Substitutions in a nanobody against chemotaxis protein CheY

The target was chemotaxis protein CheY, with this sequence: MKKKILIIDDDSDIIEALKLFLEAKGYEVKGETKPSKAIELFNSFKPDLAILDVMMDEPDEGFFIAQKIKKINPSCPLIIYSSISKALGYDFAKSEVIVAEDFVDKPADPNVLLDLLNKYLGGSNYD

The binder, a nanobody, started from this sequence: EVQLVESGGGLVKPGGSLRLSCAASGFTFSRNLMFWFRQAPGKEREFVSAIGSIGGAYYADSVKGRFTISRDNAKNSLYLQMNSLRAEDTAVYYCVTTLTRGGDDLAYWGQGTLVTVSS

Backbone model:
């Protein structure tokens, strides 16, 4: 069965680029640009991993979304893909504010994200 | 021009309370994630708290249960209620926001307000 990846980011170009890349690697991918719809999609899609940008322009900010995802399913790996640490000069990867498995600074080579998906969803090979 | 002006800092004994305020202007306050950071003498800047535009509040473990972040969108103001203060809370406290200007995500920091907790 294909592993399911949810991408939450208000930049539709980022979602589309990651979706095309990850689908070519055998993942089933859905994206959501609106924070207000993100939790509904998380519940209906039931992803095996979520990728979240915490710097979004809509109400119901990404910090809240991260907290809600972990409350709904603590076992779903969450990767933060954001420029927030660079913008603030503060390493959120070392803080307990956002409970996430990993942080990746934007922009990154998509293979960085792919390596993390392999890490959290099953060994070095996709069967 | 983005402006963030903190106030309410001062000298207080351990166990005391202070309320910090931040007056914001030059951006759409009600739509932006707001932060409190602090920097103790000789230390790096440390996250204290954040509040989303309509979402929940977030706290560093060291302040959970003692500090409460809030906002008043009608007054473009951010607040930090600090209770049960400890010597390790001594720091300059900064009001911070992030926004996108010209395609870049940028942080804007206030000048800070000093909190001193000393017996």

Every structure, and every verdict on whether a change helped binding, hurt it or left it alone, was computed rather than measured.

We begin with L106D in the binder's CDR3, counting residues sequentially along each chain. This variant was predicted to bind about as well as the starting design, which remained the parent. The leucine had no stable contact with the target, and the aspartate only grazed target A87. Elsewhere, binder L33 and A50 picked up contacts with target F64 and F63, respectively, to no evident benefit.

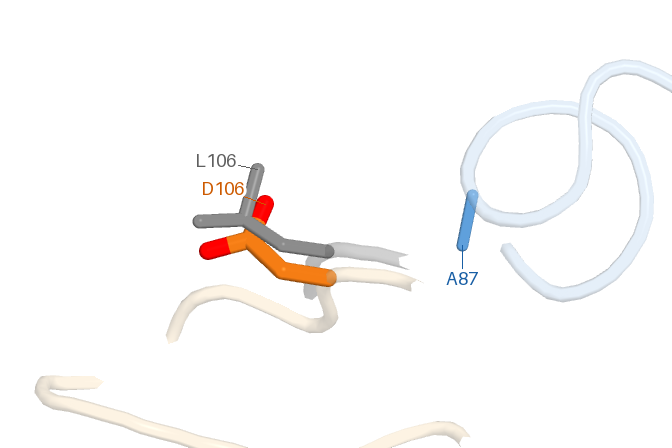
L106D is shown near target A87, with the old side chain in gray, the new one in orange and the target in blue. The close-ups each come from a single predicted structure, whose polar contacts are dashed; the description keeps to bonds found in a majority of the models.

The next variant, G56R in CDR2, was predicted to bind better. Glycine, with no side chain, had hardly reached target F64, whereas arginine lay against this helix residue. The added packing may have helped, as may a positive charge near the acidic target residues D60 and E61. The gain came despite the loss of a hydrogen bond from binder S53 to target E61, and the variant became the parent.

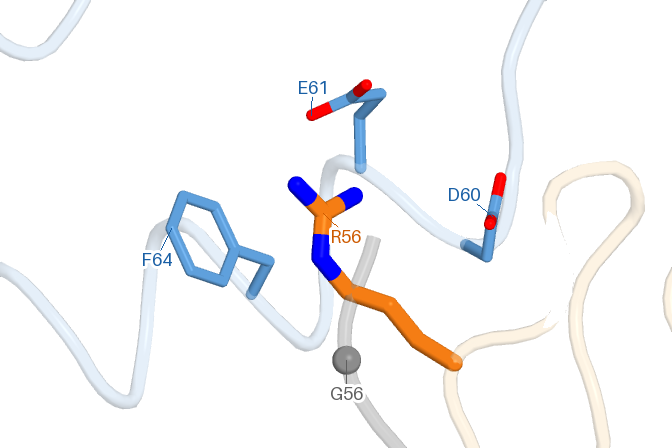
G56R is shown with target D60, E61 and F64.

With G52N, also in CDR2, predicted affinity was lower than the parent's. The glycine had only brushed target D60, while the asparagine rested against target E61. An added contact was therefore no guarantee of improvement, and the contacts alone did not explain the decline. The parent kept its glycine.

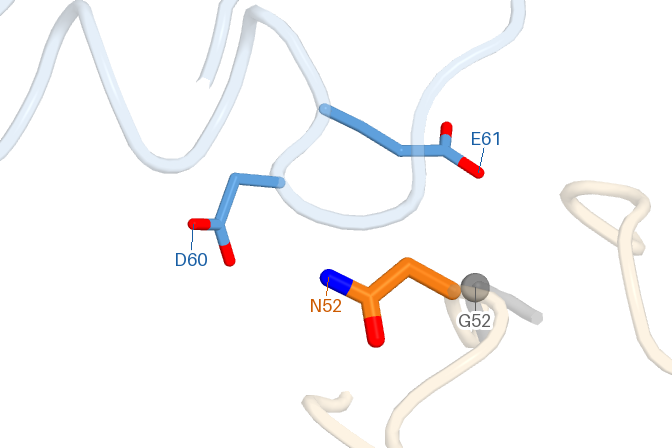
G52N is shown beside target D60 and E61.

At the same position, G52R was predicted to bind far more weakly. This variant could not be placed on the target with confidence, so there were no reliable new contacts to compare with the glycine's light touch on target D60. One plausible reading is that arginine was too large for the space beside this target loop. It was not carried forward.

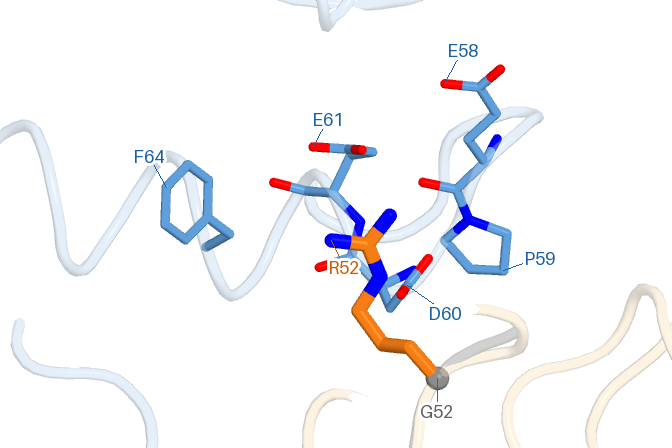
G52R is overlaid on the parent's pose, with target E58, P59, D60, E61 and F64.

One residue along, S53V was expected to reduce affinity. Serine and valine each made only glancing contact with target D60, so the contacts offered little explanation. Possibly a branched, nonpolar side chain suited the surroundings of an aspartate less well than a small hydroxyl did. Serine stayed.

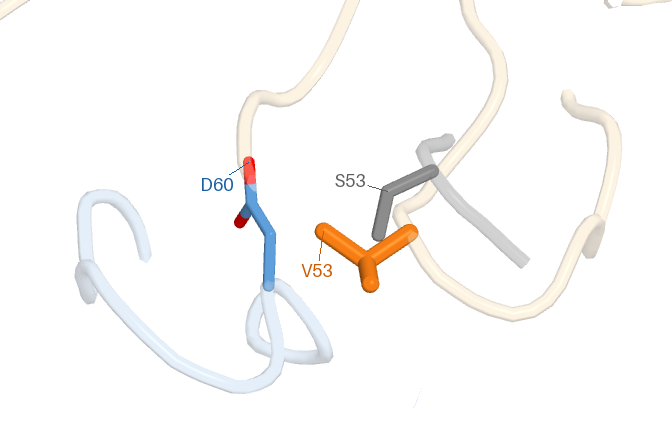
S53V is shown next to target D60.

Back at binder position 56, R56F was predicted to impair binding. Phenylalanine sat against target F64, as arginine had, and binder Y58 gained a hydrogen bond to target E61. Pairing two aromatic rings can look attractive, but the substitution also removed a positive charge from beside an acidic loop, which may have mattered more. The parent was unchanged.

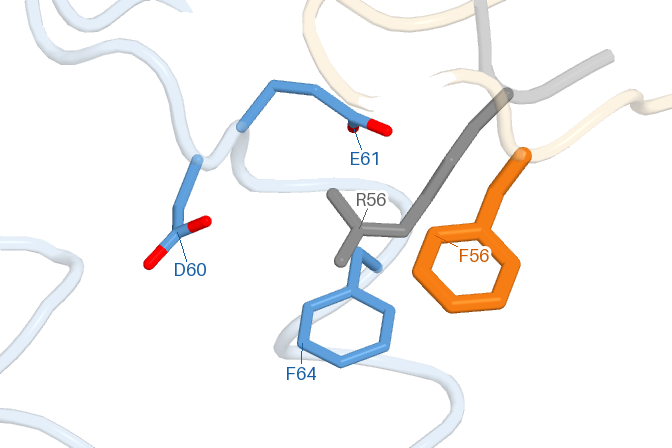
R56F is shown among target D60, E61 and F64.

The variant R56V was predicted to bind worse than the parent. Valine, too, kept the contact with target F64. Around it, binder S53 gained a hydrogen bond to the backbone of target P59 and binder I54 met target F64, while the binder's framework residue D61 lost contact with target E96. Since two quite different hydrophobic residues reached F64 and still fell short, arginine probably offered something beyond packing, and it was retained.

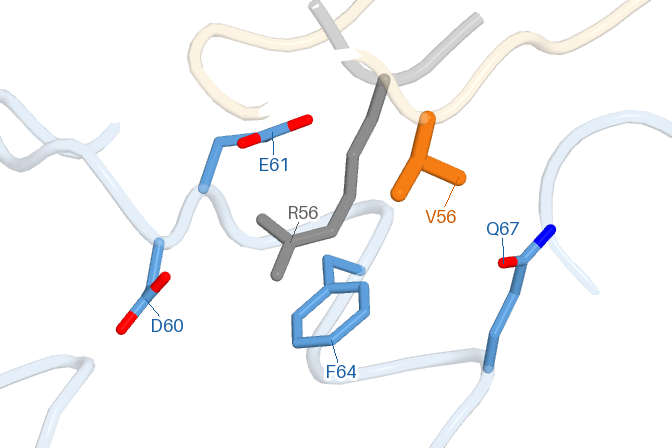
R56V is shown with target D60, E61, F64 and Q67.

Turning to CDR3, T98I was expected to enhance affinity. Threonine had nestled against target M55 and L88; isoleucine held both contacts and also reached target A87. These residues form a nonpolar patch where a loop methionine lies near a helix. Isoleucine keeps threonine's branched shape but has an ethyl group in place of the hydroxyl, so it likely covered the patch more fully without burying a polar group. The parent now carried G56R/T98I.

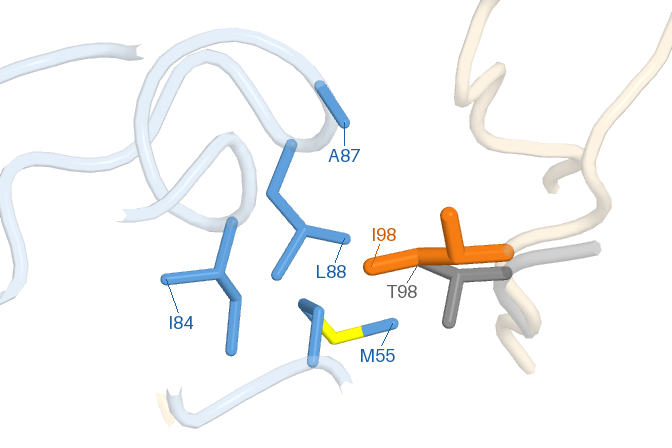
T98I is shown with target M55, I84, A87 and L88.

On this parent G52N was tried again, and it was predicted to bind more tightly. Where glycine had just skimmed target E61, asparagine settled against target D60 and formed a hydrogen bond to its backbone. The backbone of binder L33, in CDR1, also gained a hydrogen bond to D60. Recall that the same substitution had lowered predicted affinity earlier, when the asparagine lay against target E61 instead. The two parents differed only by T98I, so the value of a CDR2 residue seemed to depend on a residue in CDR3, perhaps through a small shift in how the binder sat. G52N/G56R/T98I became the parent.

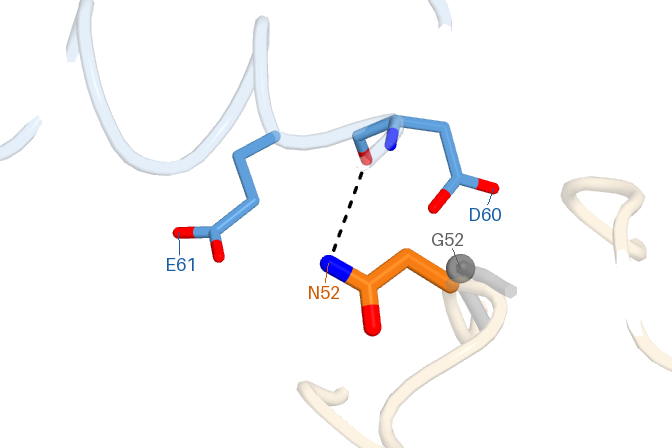
G52N is shown with target D60 and E61.

Next came S53T, for which predicted affinity was lower. In this parent, the serine made hydrogen bonds to target D60 through both its backbone and its side chain. Threonine made neither and only grazed target P59. The effect spread to other binder residues: L33 and N52 lost their hold on D60, and N52 turned to the backbone of target P59 and to target E61. Threonine and valine both branch right beside the backbone, so their results together suggested that this position had little tolerance for that shape, even with a hydroxyl present. Serine was kept.

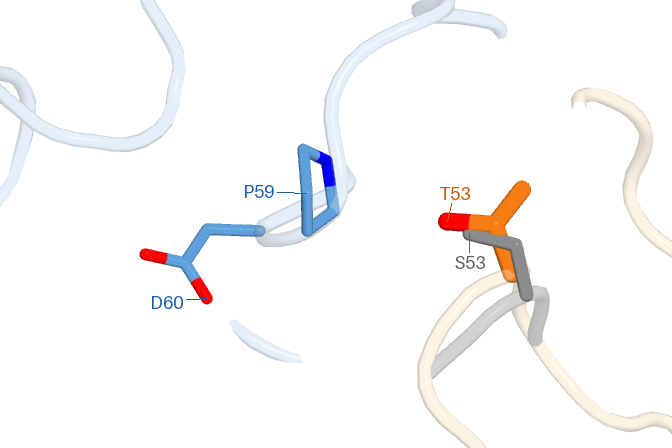
S53T is shown beside target P59 and D60.

Repeating L106D on the current parent left predicted affinity essentially unchanged. Neither leucine nor aspartate made a lasting contact with the target, although binder R56 lost its packing against target E61. With a similar result in two backgrounds, this CDR3 side chain appeared to contribute little to the interface. The parent retained leucine.

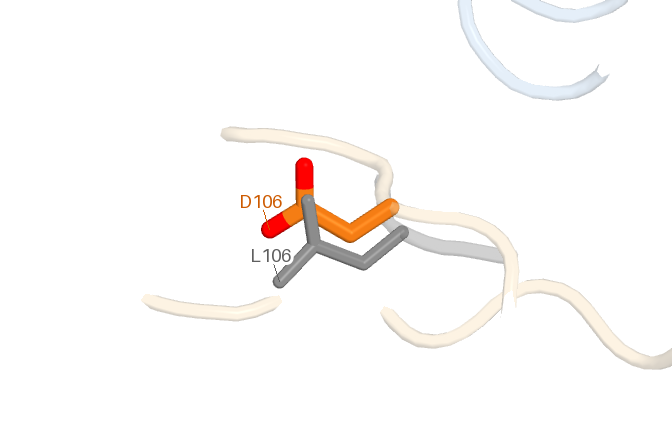
L106D is shown with no target residue close enough to be drawn.

The substitution R56G, which restored the starting residue, was predicted to bind far worse. In this parent, arginine lay against target E61 and F64 and formed a salt bridge with E61; glycine kept only a faint contact with F64. Binder L33 also lost its hydrogen bond to target D60, binder I54 its contact with target E61, and binder Y58 its hydrogen bond to the backbone of target F64. New contacts from binder F35 and A50 to target F63, and from binder N52 to target F64, did not compensate. Arginine thus seemed both to match the local charge and to help hold its neighbors in place, and it stayed.

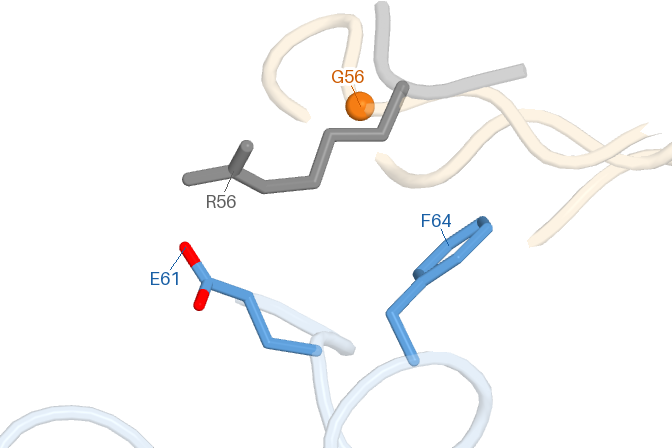
R56G is shown with target E61 and F64.

In CDR1, R31L was expected to make little difference to affinity. Arginine had been at the very edge of contact with target E58 and D60, and leucine was similarly marginal with D60. Compare this with binder position 56: merely being near acidic residues was apparently not enough to make an arginine valuable when it hardly engaged the surface. The substitution was not adopted.

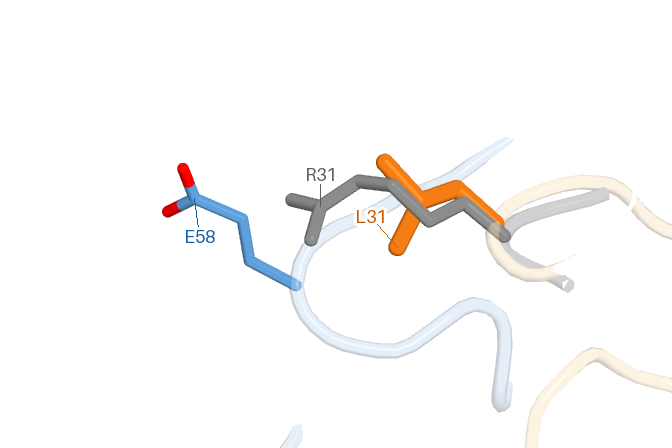
R31L is shown near target E58.

The variant N52S was predicted to bind about as tightly as the parent. Serine gave up the asparagine's packing and hydrogen bond at target D60 and only brushed target D60 and E61, while binder L33 gained packing against D60. That new contact may have offset the loss. In any case, the asparagine's hydrogen bond did not look indispensable, though the parent kept N52.

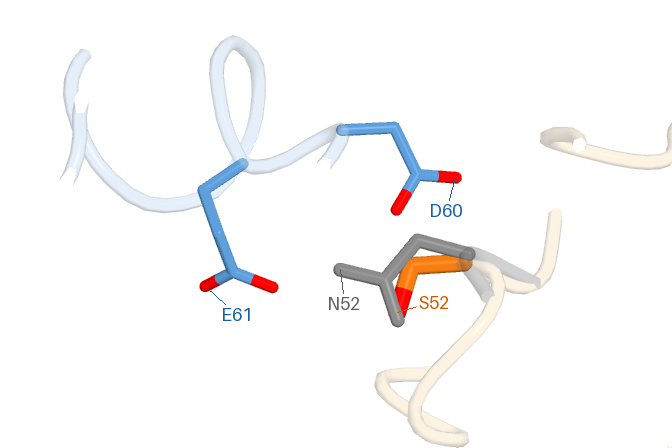
N52S is shown alongside target D60 and E61.

With Y58F in CDR2, predicted affinity stayed about level. Removing the tyrosine hydroxyl cost a hydrogen bond to the backbone of target F64, but the ring still sat against target F63, F64, Q67 and V97. The ring therefore probably supplied most of what this position offered. A hydrogen bond can yield little net gain when its partners must give up water to form it. Tyrosine remained in the parent.

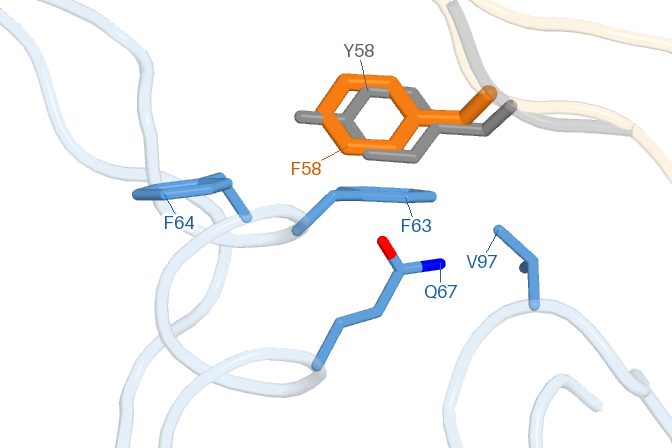
Y58F is shown among target F63, F64, Q67 and V97.

The substitution N52R was predicted to impair binding severely. Asparagine had fitted against target D60 and bonded to its backbone, but the arginine variant yielded no trustworthy model of the complex, and it was set aside. Arginine had now fared very poorly here in two backgrounds, which supported the idea of limited room, however appealing a positive charge might seem beside an acidic loop.

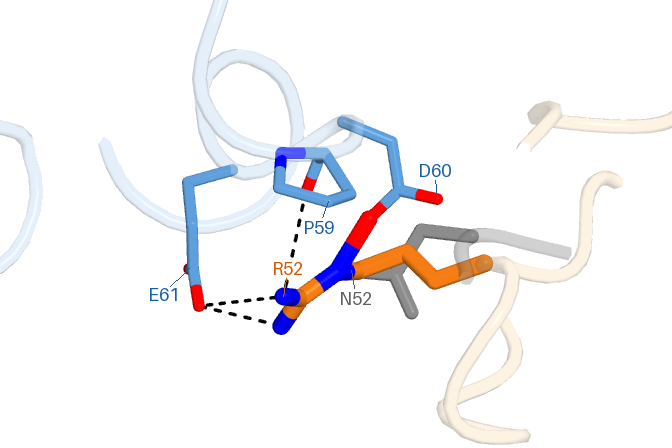
N52R is shown with target P59, D60 and E61.

The best design overall was therefore G52N/G56R/T98I. It was predicted to bind far better than the starting design, and its interface was modelled with confidence. Its sequence was: EVQLVESGGGLVKPGGSLRLSCAASGFTFSRNLMFWFRQAPGKEREFVSAINSIGRAYYADSVKGRFTISRDNAKNSLYLQMNSLRAEDTAVYYCVTILTRGGDDLAYWGQGTLVTVSS

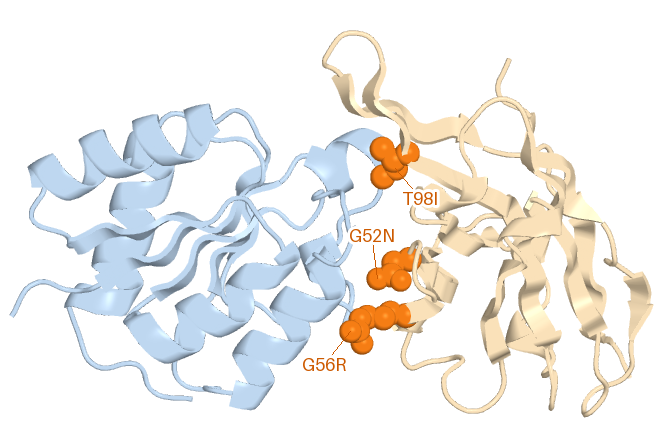
The whole final complex is shown with the target in pale blue, the binder in pale orange and the side chains that differ from the start as orange spheres.

So what did this target want from a binder? The predictions favored hydrophobic cover for its nonpolar surface, with isoleucine preferred over threonine at binder position 98, against target M55, A87 and L88. In the final model, binder F35, F37, A107 and W109 also gathered around target L88, binder F47 met target Y90, F92 and V97, and binder D105 formed a hydrogen bond to target S83, although none of those positions was varied. At binder position 58, either tyrosine or phenylalanine served as an aromatic ring against the target helix bearing F63, F64 and Q67.

At the target's acidic loop, the predictions favored polar side chains of the right size and shape in CDR2. That meant arginine at binder position 56, reaching both target E61 and F64; serine at 53, hydrogen bonded to target D60; and, with I98 in place, asparagine or serine at 52. They disfavored arginine at 52, valine or threonine at 53, and glycine or the hydrophobic replacements tried at 56, while the changes at the peripheral binder positions 31 and 106 made little difference. They also suggested that a substitution rejected on one parent could deserve another look once the interface had changed elsewhere.